# Shaping a minibinder against a DNA repair methyltransferase

An arginine stands out at this site, a long, charged side chain on a helix it shares with valine, alanine and leucine. It belongs to our target, the methylated-DNA--protein-cysteine methyltransferase from Microbacteriaceae, possibly represented here by a single domain.

Target sequence: MPSPVGRLELVAEGDRVVALSIATDGVLPLDHLDDRPSAVLAETSRQLGEYFAGLRTSFDVPVRLTGTPFQVAVWEALARVPHGGVTTYGALAQAAGRPGGARAVGGAVGANRLCILVPCHRVLGSDGRVTGFSAGDGVATKVRLLALEGSVLS

Starting binder, a helical protein of 87 residues: NELSLEELIELYKFLRKRVEKPIEKNKEKLSKENPEVKEIFEQFYEVNARLMANMDDKEEMKKLTKERIELLKKLLEIFKKIEEEEQ

Predicted structure:
């Protein structure tokens, strides 16, 4: 589906969304796969449309998080960061039960397969800088998502 | 006199919260049956694209945030009409 940050690709398994990708240089990772309509993908697309219109601040979409226990803890903590809010890698490390593990958290954040739905764009460096983003056009996409959400950028 | 960018963002957030329930209540009608709402969503997408492209320009950001606020007001008026028609 198109979006202001590039083309989006959604993948579901059964009744759960398992991936959301943002195009890198106009190419999606699964761009050559057949479309397979499903109720969960249709509903997720509707909610994404509302989000990009700036009218939805949270998602009510069943997802599946697959990873190590630490990765899942990071992604669950990240999912609790509200729209228009931000956190830091250090704060996420504490929330995931690994105080002082900000570097390991950076790795887990980069492994997120559910961009936007698990809001990896809401994580900043301790100095408030926007650093590191593996989706779409990298840091530019992260800054755009933060601007859409009404986060104040200096 | 004029609101700062930060004050405009807070007003935008306040109005956005007021549309959350009406959007969910009317989601099936909104997606297929209301051309005014469809046009407003298209205008939101265009304004948001410009907002994302102009984040370093505080005056443009203020202008675009004002445009988002006006679109929210229009949307609230449409929901008032829908509610009156369902009585």
């Amino acid at each position: 589906m198109p979006s202001p940050v590039g083309r989006l690709e959604l993948v579901a398994e059964g009744d759960r969304v398992v991936a959301l990708s943002i195009a890198t240089d106009g190419v999606l990772p699964l761009d050559h796969l057949d479309d397979r309509p499903s109720a969960v993908l249709a509903e997720t697309s509707r909610q994404l449309g509302e989000y990009f219109a700036g009218l939805r601040t949270s998602f009510d979409v069943p997802v599946r998080l697959t990873g190590t226990p630490f990765q899942v803890a990071v992604w669950e903590a990240l999912a609790r960061v509200p729209h228009g809010g931000v956190t830091t890698y250090g704060a996420l490390a504490q929330a995931a039960g690994r105080p002082g593990g900000a570097r390991a958290v950076g790795g887990a954040v980069g492994a997120n397969r559910l961009c936007i739905l698990v809001p990896c764009h809401r994580v900043l460096g301790s100095d408030g800088r926007v650093t590191g983003f593996s989706a779409g056009d990298g840091v530019a996409t992260k800054v755009r998502l933060l601007a859409l959400e009404g986060s104040v950028l200096s | 006199n004029e609101l700062s960018l930060e004050e405009l963002i807070e007003l935008y957030k306040f109005l956005r919260k007021r549309v959350e329930k009406p959007i969910e209540k009317n989601k099936e009608k909104l997606s297929k049956e209301n051309p005014e709402v469809k046009e407003i969503f298209e205008q939101f997408y265009e304004v948001n694209a410009r907002l994302m492209a102009n984040m370093d320009d505080k005056e443009e950001m203020k202008k675009l945030t004002k445009e988002r606020i006006e679109l929210l007001k229009k949307l609230l008026e449409i929901f008032k009409k829908i509610e009156e028609e369902e009585q």

Every structure and outcome here comes from prediction, and no affinity is measured. Each trial mutates the baseline, the best design so far, and only an improvement replaces it.

## M52L + M55W

The binder's M52, on helix 2, rests against target P4, V5, R144 and L148, while its M55, in the following loop, covers target V143, R144 and A147. Does M52L + M55W impair predicted binding?

Yes, severely. No reliable bound arrangement emerges. Branched leucine and bulky tryptophan may fit poorly where flexible methionines sat, but we cannot separate their effects.

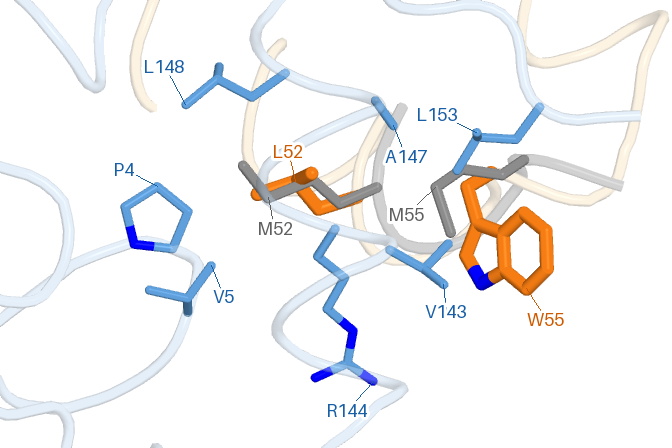
M52L + M55W near target P4, V5, V143, R144, A147 and L148, with old side chains gray, new ones orange and target residues blue. These views use one predicted model apiece and draw its polar contacts as dashes; a bond that most other predictions lack is treated as absent in the text.

## E20V + Y45H

On binder helix 1, E20 hydrogen-bonds to target T57. On helix 2, Y45 lies against target G49, F52 and A53 and bonds to the G49 backbone. Does E20V + Y45H reduce the expected affinity?

Yes, it does. Histidine keeps tyrosine's packing partners, and valine only grazes target L55. Both hydrogen bonds disappear, and either loss could explain the decline.

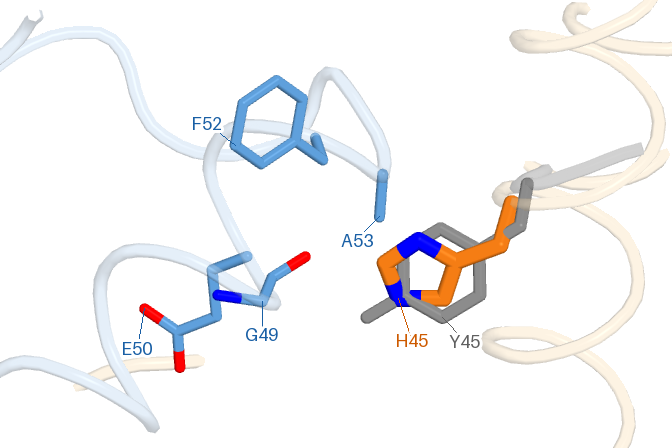
Y45H beside target G49, E50, F52 and A53.

## M55V

The binder's loop methionine spans target V143, R144 and A147. What is a verdict on the predicted effect of M55V?

Improvement, so M55V joins the baseline. Valine keeps V143 and R144 and gives up A147. Elsewhere, binder R16 replaces Y12 in bonding to the target's G54 backbone, and binder K27 gains a salt bridge with target E50 as binder E24 loses one with target R56. A compact side chain may let the whole binder settle differently.

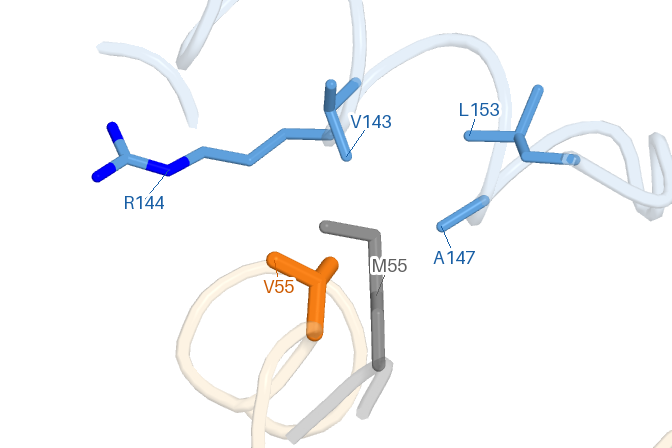
M55V beside target V143, R144 and A147.

## V55I

Binder V55 now sits against target V143 and R144. Should we consider V55I a predicted downgrade?

Yes, a downgrade. Isoleucine retains only V143. It is just one carbon larger, which suggests a tight fit here.

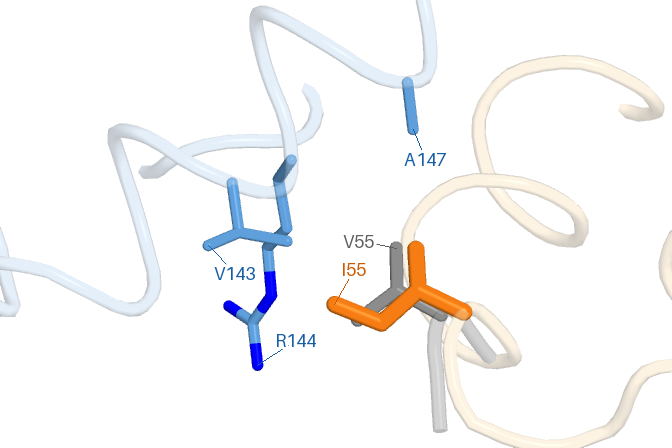
V55I beside target V143, R144 and A147.

## E20T + N48K

Binder E20 bonds to target T57, while N48, on helix 2, bonds to the target's F52 backbone and touches its L148. Does E20T + N48K impair modelled binding?

Yes, greatly, and the binder's placement becomes uncertain. Threonine may be too short to reach T57, and lysine may bury a charge where a neutral amide fitted. Either could be responsible.

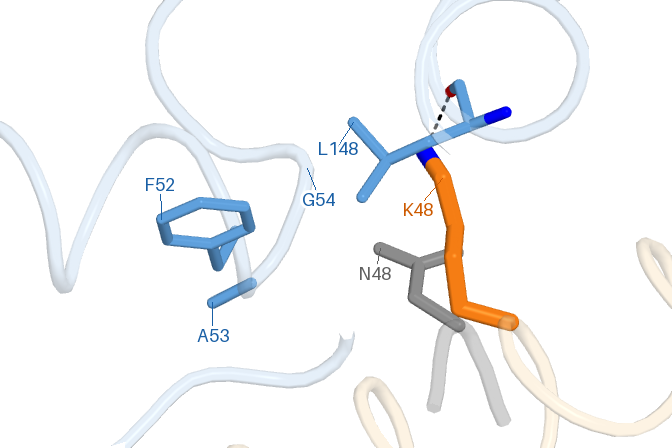
N48K near target F52, A53, G54 and L148.

## Y45R + V55L

Binder Y45 now lies against target P4, F52 and A53, and binder V55 against target V143 and R144. Does Y45R + V55L lower the predicted affinity?

Yes, sharply. There is no trustworthy complex to inspect. Arginine may be a poor substitute for a ring on this nonpolar patch, and leucine may crowd the loop position.

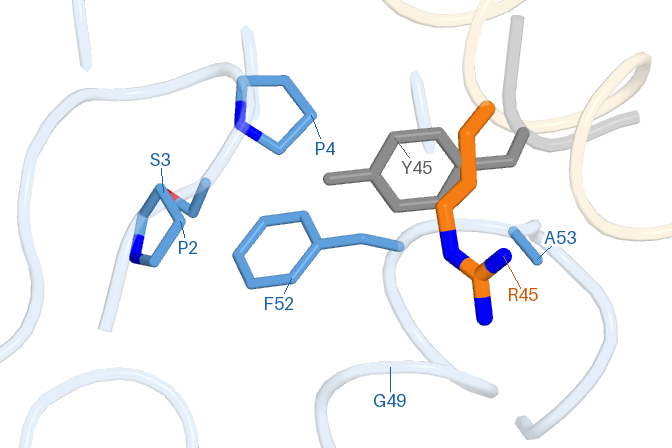
Y45R near target P2, P4, G49, F52 and A53.

## K66R

K66, on binder helix 3, has no lasting contact with the target. What change in binding is predicted for K66R?

None. Arginine also stays clear of the target and preserves the charge, so the interface probably barely notices.

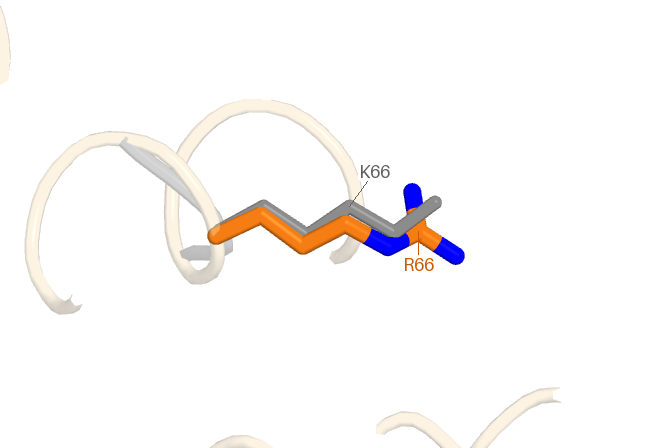
K66R, with no target residue close enough to be drawn.

## A49T

A49, on binder helix 2, touches target P4. Is A49T a step down in predicted binding?

No, essentially a lateral move. Threonine touches the same proline, so there seems to be room for it but no reward. Alanine stays.

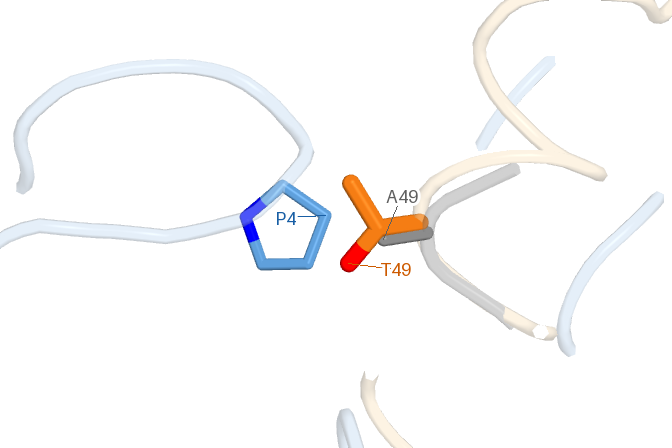
A49T beside target P4.

## E6V + V55W

E6, early in binder helix 1, touches target V152, and binder V55 meets target V143 and R144. Does E6V + V55W impair computed binding?

Yes, it is impaired. The new valine makes no stable contact, and tryptophan keeps only V143. Binder K13 gains a bond to the target's G150 backbone, but the R16 bond and K27 salt bridge that arrived with M55V vanish. This fits a preference for a small residue at binder position 55, although E6V may contribute.

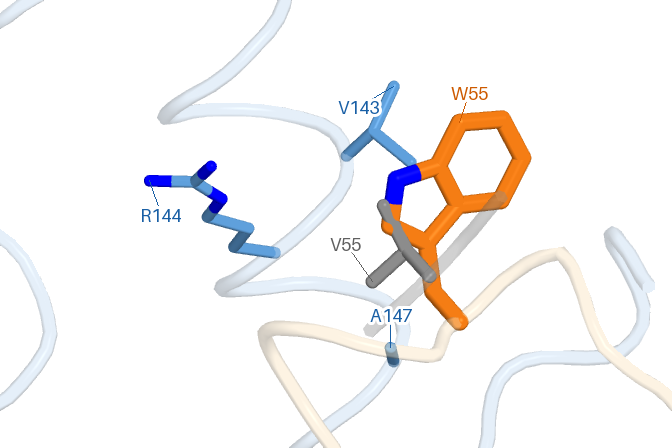
V55W beside target V143, R144 and A147.

## S31K + F44L

S31, on binder helix 1, makes no regular contact, and F44, on helix 2, only brushes target A53. Does S31K + F44L reduce the predicted affinity?

No, it raises it, and both mutations carry forward. The new leucine nestles against target A53 and L55, and binder L75 also reaches that L55. Better nonpolar packing plausibly outweighs the new lysine's proximity to positive target R46 and the loss of binder K27's salt bridge, though neither mutation is tested alone.

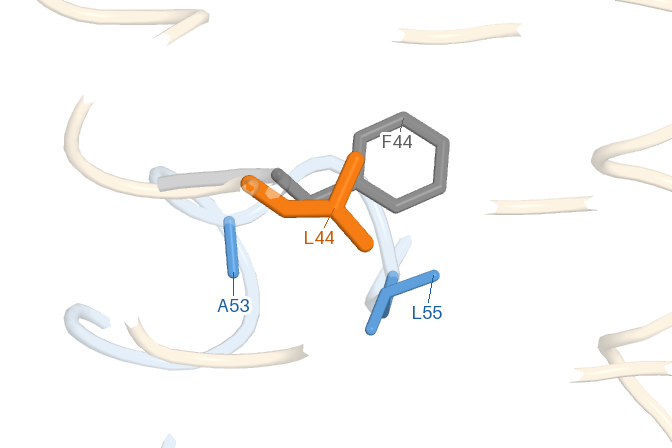
F44L beside target A53 and L55.

## K27E + M52T

K27, on binder helix 1, now has no persistent partner, whereas binder M52 reaches target P4, F52, R144 and L148. Which word describes the predicted effect of K27E + M52T?

Decline, and a large one. Glutamate lands against the like charge of target E50. Threonine keeps only R144, adding a hydrogen bond to it through the binder's backbone. Repulsion and lost packing could both contribute, and new hydrogen bonds from binder Y12 and Y45 do not compensate.

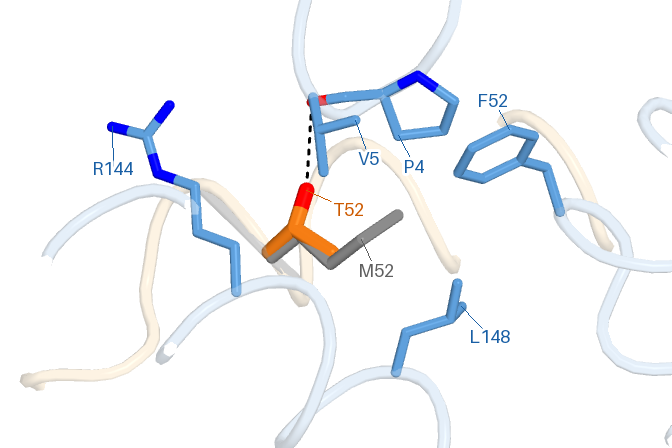
M52T near target P4, V5, F52, R144 and L148.

## P22K + F41A

P22, in binder helix 1, is not in steady contact with the target, while F41, in helix 2, leans on target L55. Is P22K + F41A a predicted downgrade?

No, an upgrade, and both enter the baseline. Lysine finds no partner, and alanine only skims target A53 and L55. Binder E20 gains packing against target T57, and binder K31 is no longer near target R46. These contacts explain little. Removing proline may steady the helix, or removing the ring may ease crowding.

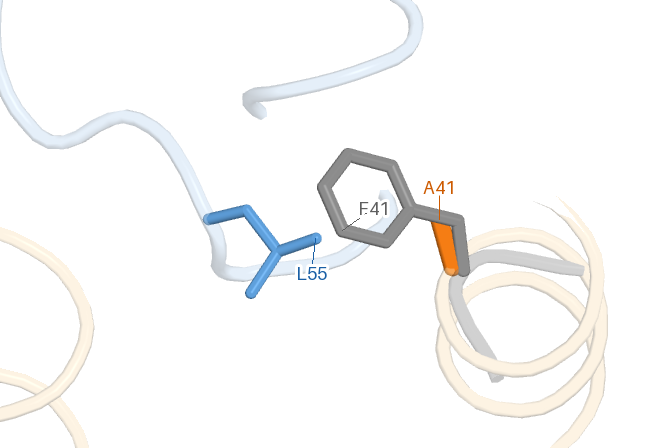
F41A beside target L55.

## R16D

R16, on binder helix 1, now lies against target H83 and hydrogen-bonds to both it and the target's E149 backbone. Does R16D impair predicted binding?

Yes, it does. Aspartate makes only glancing contact with target G54, T57 and H83. It probably lacks the reach and hydrogen-bond donors this position needs.

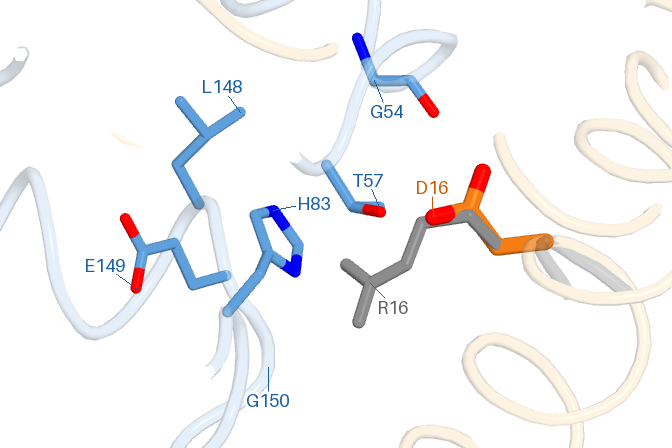
R16D near target G54, T57, H83 and E149.

## R16H

The same binder arginine links target H83 and E149. Does R16H, which offers a polar ring, reduce the expected affinity?

Yes, it reduces it. Histidine bonds to the target's G54 backbone instead, and binder K13 loses its bond to target G150. Both replacements are shorter than arginine, suggesting that reach matters and that removing aspartate's negative charge is not enough.

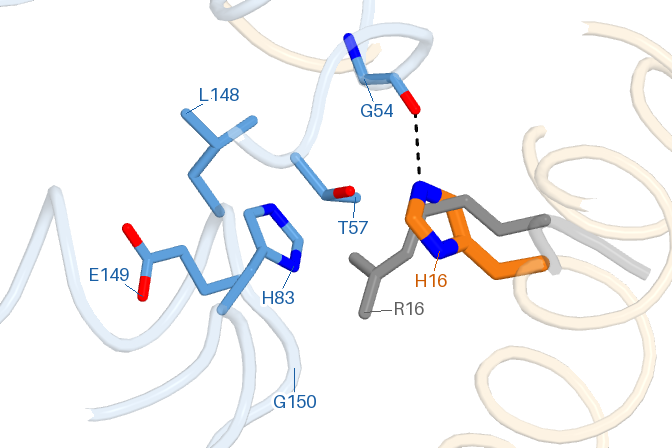
R16H near target G54, H83, E149 and G150.

## V19A + E28N

On binder helix 1, V19 grazes target L55 and E28 has no regular partner. What change is predicted for V19A + E28N?

None. Neither new residue holds a contact. Binder R16 gains packing on target G54 and E20 bonds to the target's T57 backbone, while binder R68 loses its bond to target L148. These shifts may cancel, and the baseline stays.

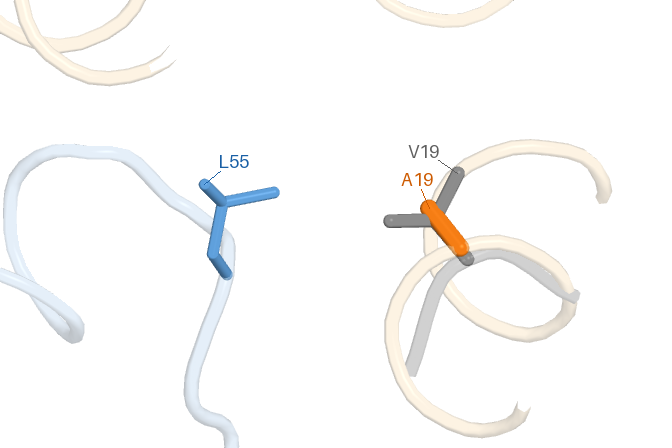
V19A near target L55.

## I23Y + E42A

I23, on binder helix 1, sits against target L55, while E42, on helix 2, makes no lasting contact. Should I23Y + E42A count as a predicted downgrade?

No, it is about level and is not kept. Tyrosine retains L55 and hydrogen-bonds to target E50, while alanine stays out of contact. Binder E20 gains contacts with target R56 and T57, but binder L44 and L75 both lose target L55, perhaps offsetting the gains.

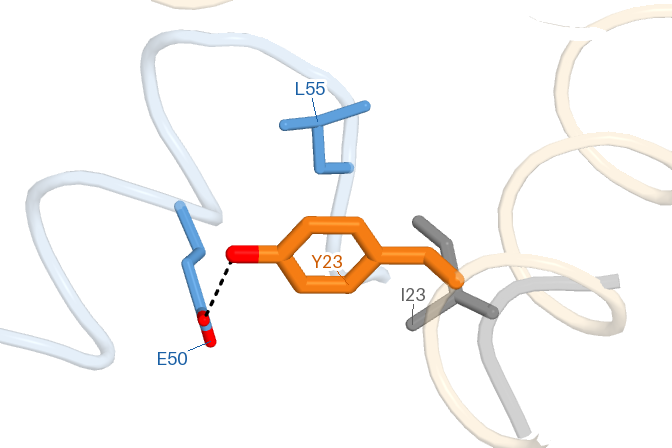
I23Y beside target E50 and L55.

## What the target wants

The best design carries P22K + S31K + F41A + F44L + M55V. It is predicted to bind far better than the start, with a confidently modelled interface.

Final binder: NELSLEELIELYKFLRKRVEKKIEKNKEKLKKENPEVKEIAEQLYEVNARLMANVDDKEEMKKLTKERIELLKKLLEIFKKIEEEEQ

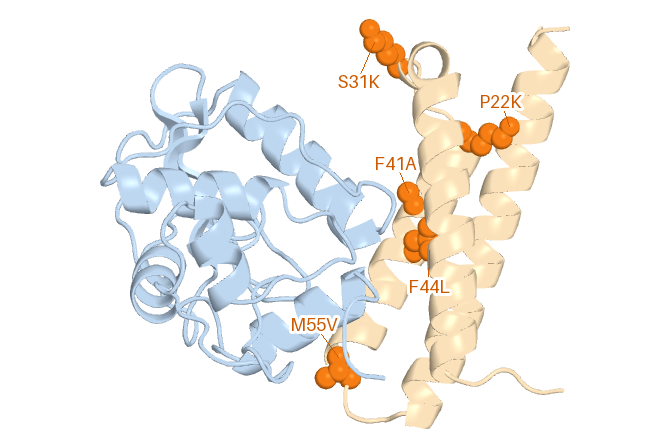
The final complex, with the target pale blue, the binder pale orange and side chains that differ from the start as orange spheres.

The predictions favor a largely nonpolar face along binder helix 2. Y45 lays a ring over target P4, F52 and A53, and flexible M52 spans target P4, F52, R144 and L148. Binder I23, L44 and L75 gather around target L55. These assignments rest on contacts and paired mutations. Single mutations give firmer evidence at binder position 55, where compact valine against target V143 and R144 outperforms methionine and isoleucine.

Around this face, the modelled interface uses polar side chains. The best supported is the binder's long R16, reaching target H83 and the E149 backbone. Binder E20 bonds to target T57, N48 to the target's F52 and A53 backbone, K13 to its G150 backbone and R68 to its L148 backbone.

The predictions argue against enlarging the binder's V55 or shortening its R16. More tentatively, they disfavor positive charge at binder positions 45 and 48, replacing M52, and placing an acidic side chain beside target E50.